Student: The target is small ribosomal subunit protein eS24 from a Thermoprotei archaeon: MERPYQVDIKEDRVNKLLGRREVKLIIRHEFRGTPSRRDVKEILSKIFDIPPENIYIRRIETIYGSCISEVHAHLYFDKERGEALEPEYIKERDRRGEEK

The starting binder is an antibody Fv: VH: DVQLQESGPSLVKPSQTLSLTCSVTGDSITNIYLSWIRKFPGNRLEYMGYVYDPASKYYNPSLKSRISITRDTSKNQYYLDLNSVTTEDTATYYCANNSGEYWGQGTLVTVSA VL: DIVLTQSPATLSVTPGNSVSLSCRASQSVNKWLHWYQQKSHESPRLLIKYATELLSGIPSRFSGSGSGTDFTLSINSVETEDFGMYFCQQRSLQGYTFGGGTKLEIK

This is the structural model for those sequences.
Amino acid sequence: MERPYQVDIKEDRVNKLLGRREVKLIIRHEFRGTPSRRDVKEILSKIFDIPPENIYIRRIETIYGSCISEVHAHLYFDKERGEALEPEYIKERDRRGEEK
Amino acid sequence: DVQLQESGPSLVKPSQTLSLTCSVTGDSITNIYLSWIRKFPGNRLEYMGYVYDPASKYYNPSLKSRISITRDTSKNQYYLDLNSVTTEDTATYYCANNSGEYWGQGTLVTVSA
Amino acid sequence: DIVLTQSPATLSVTPGNSVSLSCRASQSVNKWLHWYQQKSHESPRLLIKYATELLSGIPSRFSGSGSGTDFTLSINSVETEDFGMYFCQQRSLQGYTFGGGTKLEIK
């Protein structure tokens, strides 16, 4: 039985020039360990009703010894804009999270 | 199973504030992101807005200064306040989750003198 | 700001025949378009999300197509339980709006 993540949204900004939503959130992951990038994309997909492939995780930082992670993400209205604007290492990092 | 239910007055007088509650069972509103939608006579739907956190909210521009959406996570409830109502605010009011997969049954609110 | 225009307003069909319902956006919504069914005295029911993705539990006779500004909901071999209102909804990063609806009725 999985316990749900507790999510606090700390920033949510629509950047119309870049066609993206820029989000910062806190995830409390009691009894589950640090969420994977795939887990975070699914959480954000559920919150904002946008496909995971349109979501780019910029940063996940777990506070050492805690069940609290800070997340910075970009959610693109147009996936092609995200593929063009986001750095390759971000996209490669997300692919590695999918291989397991 | 997730269930949503709207409650509040069925009759409101013009110039008053319409106040509704959406009660959630089967999951926490920290995991279910809710919106308010209304259906006018004549079958027109209007998305009203959401507030997930103080930093993450959206109000339909047509409702701007009249609408306030709040929530109480300890009661697992979402609230809608619509100020200064007129007869044009007569509608069936729904709460629904963001994806649109779960809807309450709706509550008809009539605005009349 | 984005206007969705649904046509026709009313569509009469004999059960067993197929129909297509149109939704046109005033500007591109990419694939961020949902289709809902609403029968009398019921809440809306989500049929299709992201223009083409059929929700679990929705009969396969329903399908969606399109992207950008022109979208179609198709019902192959309409059944009597399919009569009611159909709404499109855009859910772009720039706002949320519904179309005016198409009433599907028995011919």
């Amino acid at each position: 039985m999985e316990r749900p993540y507790q999510v606090d949204i700390k920033e949510d900004r629509v950047n119309k020039l870049l066609g993206r939503r820029e989000v910062k959130l806190i995830i409390r992951h009691e009894f589950r360990g640090t969420p994977s990038r795939r887990d975070v994309k699914e959480i954000l997909s559920k919150i904002f009703d946008i496909p995971p492939e349109n979501i780019y995780i910029r940063r996940i930082e777990t506070i050492y010894g805690s069940c609290i992670s800070e997340v910075h993400a970009h959610l693109y209205f147009d996936k092609e804009r995200g593929e063009a604007l986001e750095p390759e290492y971000i996209k490669e990092r997300d692919r590695r999270g999918e291989e397991k | 199973d997730v269930q949503l239910q709207e409650s509040g007055p069925s009759l409101v007088k013009p110039s008053q504030t319409l106040s509704l509650t959406c009660s959630v069972t089967g999951d926490s509103i920290t995991n279910i992101y809710l919106s308010w939608i209304r259906k006018f006579p004549g079958n027109r739907l209007e998305y009203m807005g959401y507030v997930y956190d103080p930093a993450s909210k959206y109000y339909n521009p047509s409702l701007k200064s009249r609408i306030s959406i709040t929530r109480d996570t300890s009661k697992n409830q979402y609230y809608l306040d619509l100020n200064s109502v007129t007869t044009e605010d007569t509608a069936t009011y729904y709460c629904a989750n963001n994806s649109g997969e779960y809807w309450g049954q709706g509550t008809l609110v009539t605005v009349s003198a | 700001d984005i206007v969705l225009t649904q046509s026709p307003a009313t569509l009469s069909v004999t059960p067993g025949n197929s129909v297509s319902l149109s939704c046109r956006a005033s500007q591109s919504v990419n694939k961020w378009l949902h289709w809902y069914q609403q029968k009398s005295h019921e809440s809306p029911r989500l049929l299709i999300k992201y223009a083409t993705e059929l929700l679990s539990g929705i009969p396969s006779r329903f399908s969606g197509s399109g992207s950008g500004t022109d979208f179609t909901l198709s019902i192959n071999s309409v059944e009597t339980e399919d009569f009611g209102m159909y709404f499109c909804q855009q859910r772009s990063l720039q706002g949320y709006t519904f179309g005016g609806g198409t009433k599907l009725e028995i011919k």

Where do they meet?

Tutor: The site includes the target's strand residues Val7 to Lys10, Asp12 and Arg21, helical Ser45 to Phe48, and loop residues Asp49 to Pro51, Phe77 and Asp78. All structures and binding outcomes here are computed predictions, not measurements. Numbering is sequential along each chain. Binder residues are marked VH or VL, and unmarked ones are the target's. The template is the best design so far.

Student: What does VL Trp32→Met do? This CDR-L1 tryptophan rests against Pro51, Asn54 and Phe77, and hydrogen-bonds to the Phe77 backbone.

Tutor: Predicted affinity increases, and the mutant becomes the template. Methionine gives up the hydrogen bond but lies against Ile50, Pro51 and Phe77, while VL Tyr50 gains a bond to the Ile50 backbone. A flexible chain may fit this nonpolar patch better than a rigid ring.

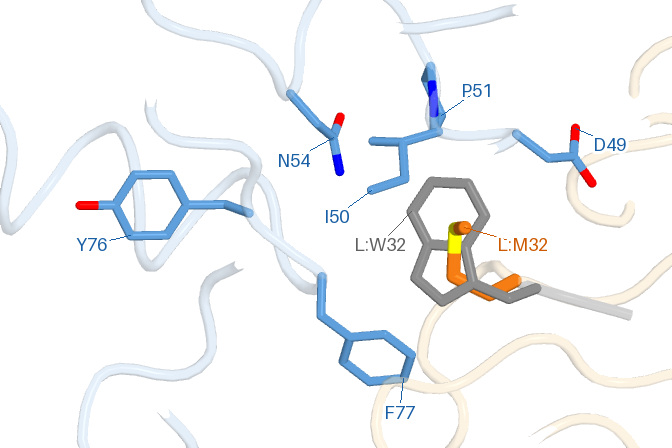
VL Trp32→Met is shown by Ile50, Pro51 and Phe77, with the old side chain gray, the new one orange and target residues blue. Throughout, dashed lines are the polar contacts of just the one model drawn; the discussion ignores those that don't recur across predictions.

Student: And VH Tyr33→Arg, in CDR-H1, where the tyrosine touches Ile47?

Tutor: It is expected to be a much weaker binder. The pose shifts, and arginine hydrogen-bonds to the side chain and backbone of Ser45. A long, charged residue probably suits nonpolar Ile47 poorly.

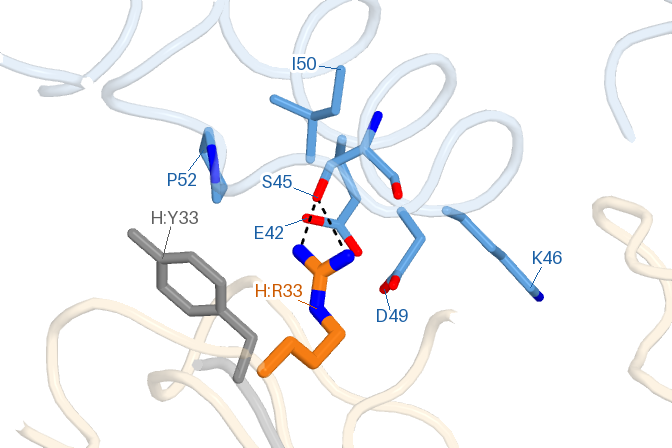
VH Tyr33→Arg appears near Ser45 and Lys46, with the old binder laid onto the new pose.

Student: VH Asp53, in CDR-H2, touches Ile9, bonds to its backbone and sits near Asp8. What about VH Asp53→Asn?

Tutor: This mutant is more likely to bind, by the model, and is the new template. Asparagine keeps the backbone hydrogen bond and adds one to Asp8. The likely gain comes from replacing repulsion between two acids with a bond from a neutral amide of similar size.

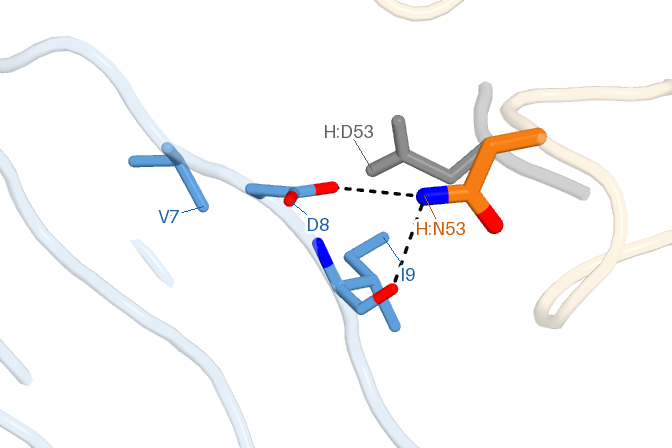
VH Asp53→Asn is drawn with Val7, Asp8 and Ile9.

Student: Take VH Tyr33→Phe/VH Ser56→Asp/VL Asn30→Phe. The tyrosine meets Ile47, the serine touches Ile9 and bonds to Asp12, and the asparagine contacts Phe77 and Asp78.

Tutor: Predicted affinity decreases sharply. The model cannot place the binder reliably, so the new contacts are unknown. An acid facing Asp12 could be repelled, but no single change can be blamed.

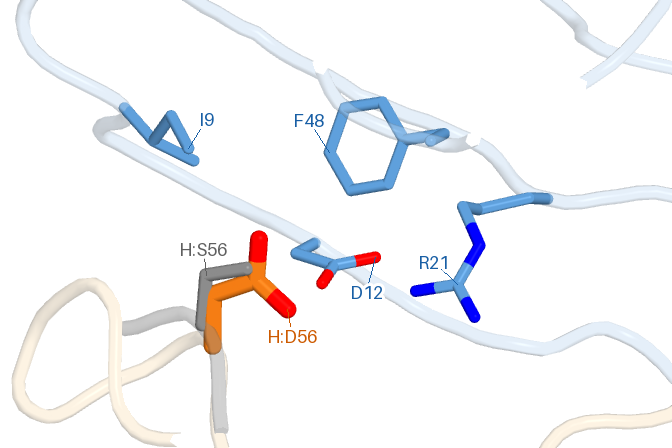
VH Ser56→Asp is shown near Ile9 and Asp12, with the mutant laid onto the template's pose.

Student: How does VL Tyr50→Leu fare? This CDR-L2 tyrosine lies along Asp49 to Pro51, hydrogen-bonding to Asp49 and the Ile50 backbone.

Tutor: By the model, it is far less likely to bind, and no dependable pose emerges. Leucine has neither the hydroxyl nor the flat ring, and this loop plausibly favors both.

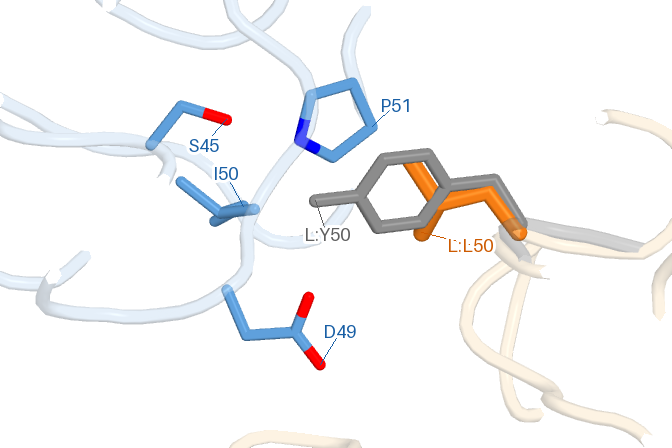
VL Tyr50→Leu is overlaid on the template's pose beside Asp49, Ile50 and Pro51.

Student: VH Tyr52 contacts Ile9 and Ile47 and bonds to the Ile47 backbone. What happens with VH Tyr52→Ala?

Tutor: Predicted affinity decreases. Alanine makes no lasting contact, presumably because a methyl group cannot span the gap between the target's strand and helix.

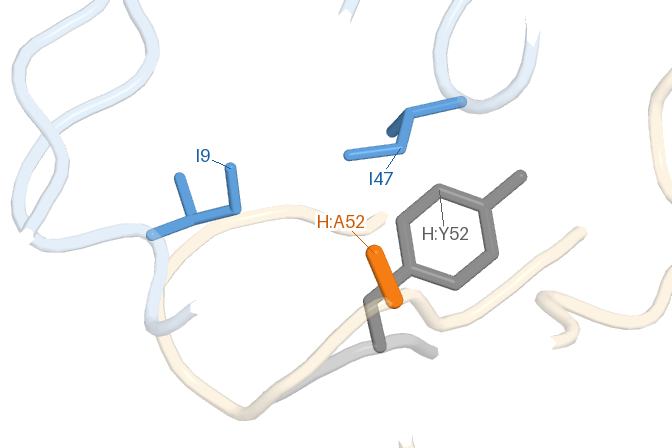
VH Tyr52→Ala is drawn with Ile9 and Ile47.

Student: Consider VH Tyr33→Arg/VH Asn53→Asp/VL Met32→Trp. The tyrosine touches Ile47, the asparagine bonds to Asp8 and Ile9, and the methionine meets Ile50, Pro51 and Phe77.

Tutor: A much weaker binder is expected. Arginine still touches Ile47 but sits near positive Arg21, aspartate again faces Asp8, and tryptophan regains its Phe77 bond while VL Tyr50 loses hold of Ile50. Each residue is also disfavored in a single comparison, so all three may contribute.

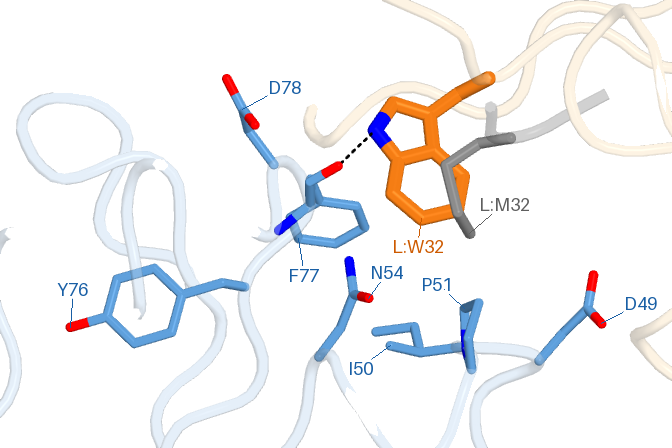
VL Met32→Trp appears among Ile50, Pro51, Asn54 and Phe77.

Student: In CDR-H3, VH Asn98 hydrogen-bonds to the Ile47 backbone. What does VH Asn98→Ala do?

Tutor: The model makes it less likely to bind. Alanine only grazes Lys46, Ile47 and Asp49, and VH Tyr52 no longer rests against Ile47. Losing the amide's hydrogen bond is the simplest explanation.

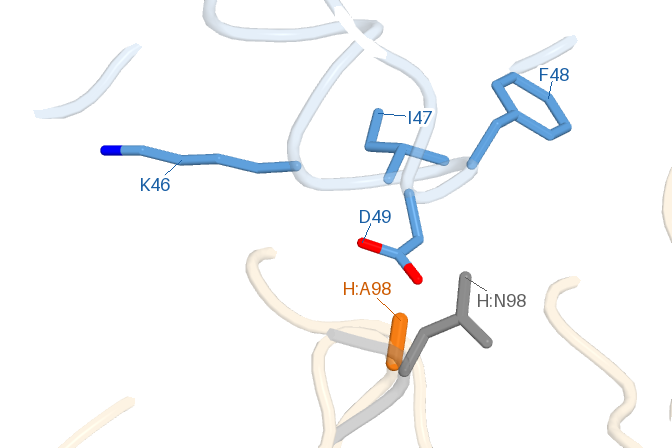
VH Asn98→Ala is shown beside Lys46 to Asp49.

Student: And VL Arg91→Phe? This CDR-L3 arginine forms a salt bridge with Asp49.

Tutor: Predicted affinity decreases greatly, and the binder's placement becomes uncertain. Phenylalanine cannot pair with a carboxylate, which suggests Asp49 needs its positive partner.

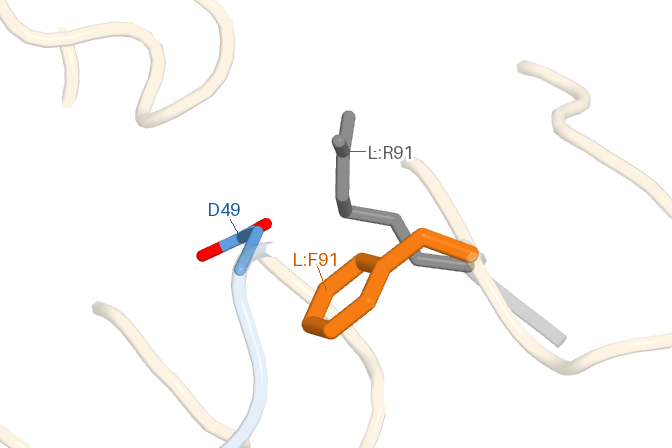
VL Arg91→Phe is overlaid on the template's pose next to Asp49.

Student: What about VH Asn31→Gln/VL Asn30→Leu/VL Ser92→Ile? The first position touches Pro4, the second Phe77 and Asp78, and the third Phe77.

Tutor: This is expected to be a far weaker binder, with no trustworthy pose to inspect. Leucine and isoleucine might crowd Phe77, but the three effects cannot be separated.

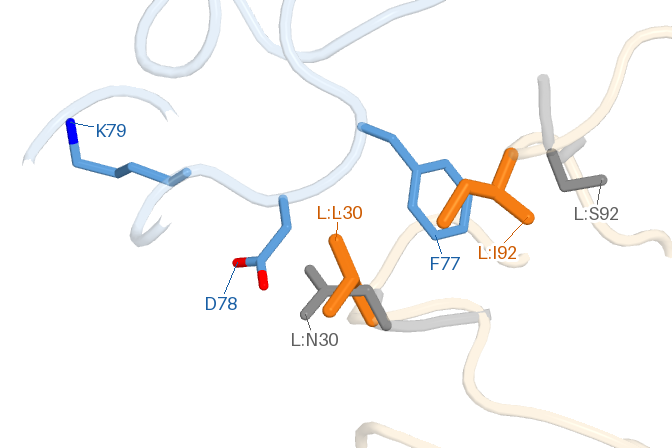
VL Asn30→Leu/VL Ser92→Ile is laid onto the template's pose near Phe77, Asp78 and Lys79.

Student: Next is VH Tyr52→Ser/VL Lys49→Ser/VL Leu93→Phe. The tyrosine bridges Ile9 and Ile47, the framework lysine has no regular contact, and the leucine touches Val14, Gly19, Arg20 and Phe77.

Tutor: Predicted affinity drops steeply. VH Ser52 just brushes Ile9, and VL Ser49 makes no consistent contact, although VL Phe93 additionally reaches Arg21 and Ile50. Losing the tyrosine probably explains part of the drop, given the alanine result there.

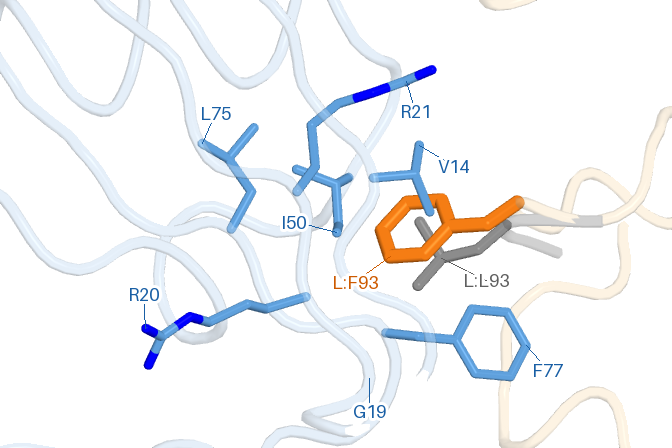
VL Leu93→Phe is drawn with Val14, Gly19, Arg21, Ile50 and Phe77.

Student: And VL Met32→Trp/VL Leu93→Ser/VL Gln94→Glu? The methionine and leucine both touch Phe77 and their own neighboring patches, while the glutamine has no stable partner.

Tutor: It is much less likely to bind, by the model. Tryptophan bonds to the Phe77 backbone again, serine keeps only Phe77, and glutamate hardly reaches Lys16. A new salt bridge from VL Lys49 to Asp49 does not rescue it. The returning ring and the lost leucine contacts may both carry a cost.

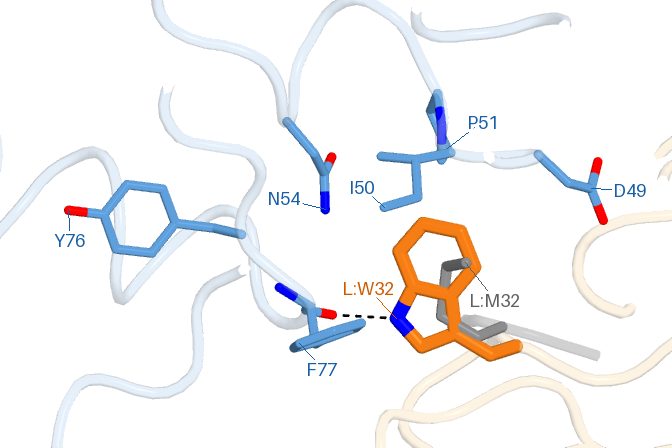
VL Met32→Trp is shown with Ile50, Pro51, Asn54 and Phe77.

Student: VL Ser92 sits against Phe77. How does VL Ser92→Thr compare?

Tutor: Predicted affinity decreases. Threonine still touches Phe77, but VL His34 loses its hydrogen bond to Asp49, and VL Arg91 fits less closely against that acid. The extra methyl may disturb the network around Asp49.

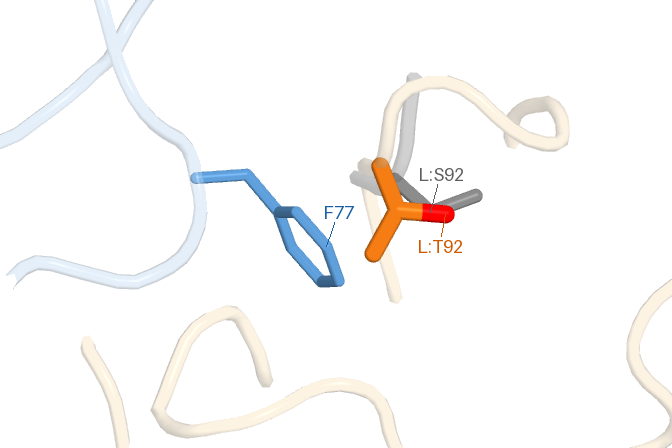
VL Ser92→Thr appears beside Phe77.

Student: What about VH Tyr52→Lys, replacing the ring between Ile9 and Ile47?

Tutor: A weaker binder is expected. Lysine reaches both isoleucines and Phe48, but lacks the bond to the Ile47 backbone. Reach alone seems insufficient, and a charge may be unwelcome among these nonpolar residues.

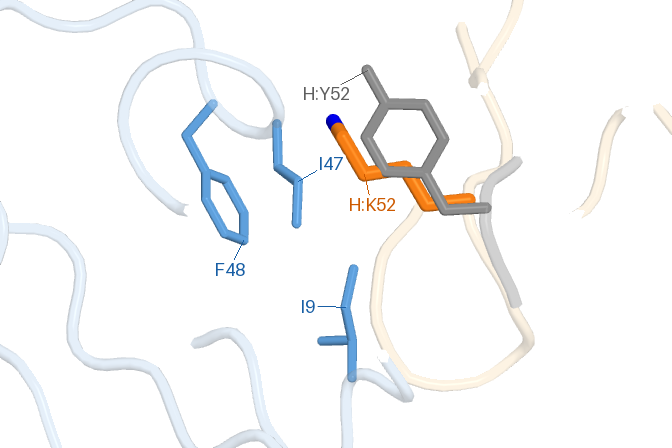
VH Tyr52→Lys is drawn with Ile9, Ile47 and Phe48.

Student: Consider VH Tyr33→Ala/VH Tyr50→Trp/VH Ser99→Asn. In the template, the first touches Ile47, the second only skims Asp12 and Arg21, and the third just brushes Asp49.

Tutor: Predicted affinity increases, and all three changes enter the template. Alanine keeps contact with Ile47, tryptophan lies against Arg21 and Phe48, and asparagine meets Asp49. VH Tyr52 also gains a bond to the Val7 backbone. The larger ring may fill loosely occupied space, perhaps with alanine making room, but the credit belongs to the set.

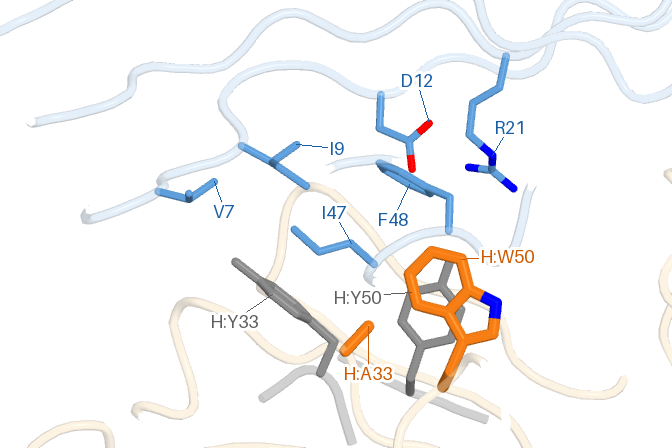
VH Tyr33→Ala/VH Tyr50→Trp is shown with Arg21, Ile47 and Phe48.

Student: VL Met32 now rests on Ile50 and Pro51. What does VL Met32→Tyr do?

Tutor: The model finds it less likely to bind. Tyrosine touches Pro51 and Phe77 and hydrogen-bonds to Asn54, but leaves Ile50, and VL Tyr50 sits less snugly on Asp49. As with tryptophan, an added hydrogen bond apparently does not repay the cost of a ring here.

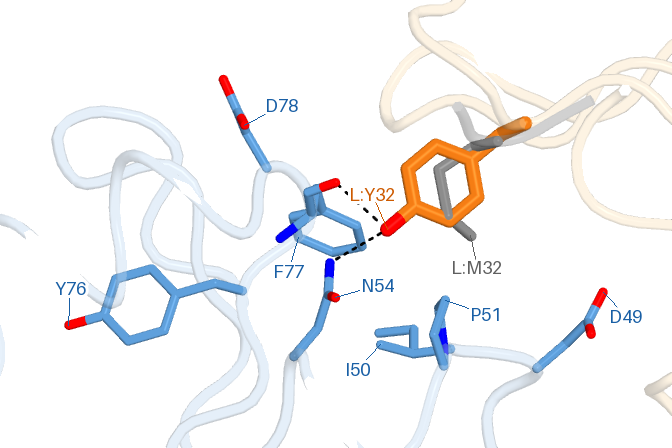
VL Met32→Tyr appears with Ile50, Pro51, Asn54 and Phe77.

Student: Which design is best overall?

Tutor: The one carrying VH Tyr33→Ala/VH Tyr50→Trp/VH Asp53→Asn/VH Ser99→Asn/VL Trp32→Met. Its interface is confidently modelled, and it is expected to be a much stronger binder than the start. Its sequence is: VH: DVQLQESGPSLVKPSQTLSLTCSVTGDSITNIALSWIRKFPGNRLEYMGWVYNPASKYYNPSLKSRISITRDTSKNQYYLDLNSVTTEDTATYYCANNNGEYWGQGTLVTVSA VL: DIVLTQSPATLSVTPGNSVSLSCRASQSVNKMLHWYQQKSHESPRLLIKYATELLSGIPSRFSGSGSGTDFTLSINSVETEDFGMYFCQQRSLQGYTFGGGTKLEIK

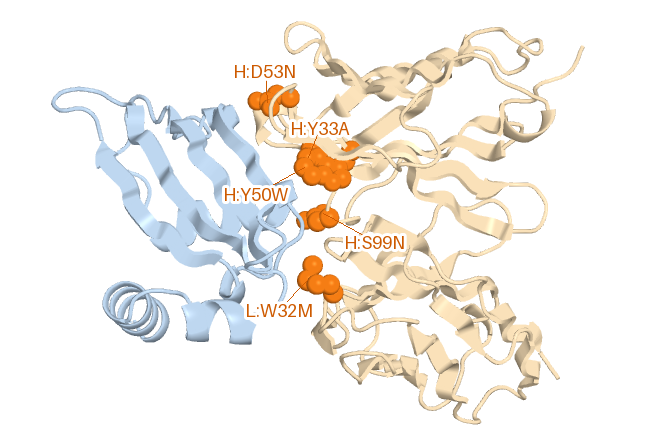
The whole final complex shows the target in pale blue and the binder in pale orange, with side chains that differ from the start as orange spheres.

Student: So what does this target want from a binder?

Tutor: The predictions favor surrounding Asp49 with a positive charge from VL Arg91 and hydrogen bonds from VL Tyr50 and VL His34. They favor an aromatic bridge from Ile9 to Ile47 at VH Tyr52, an amide bonding to the Ile47 backbone at VH Asn98, and a neutral amide facing Asp8 at VH Asn53. Flexible, nonpolar VL Met32 suits Ile50 and Pro51, and small VL Ser92 suits the space by Phe77. VH Ala33, VH Trp50 and VH Asn99 are favored as a group.

They disfavor removing Asp49's partners, an acid beside Asp8, arginine at VH position 33, alanine or lysine at VH position 52, aromatic rings at VL position 32 and branching at VL position 92.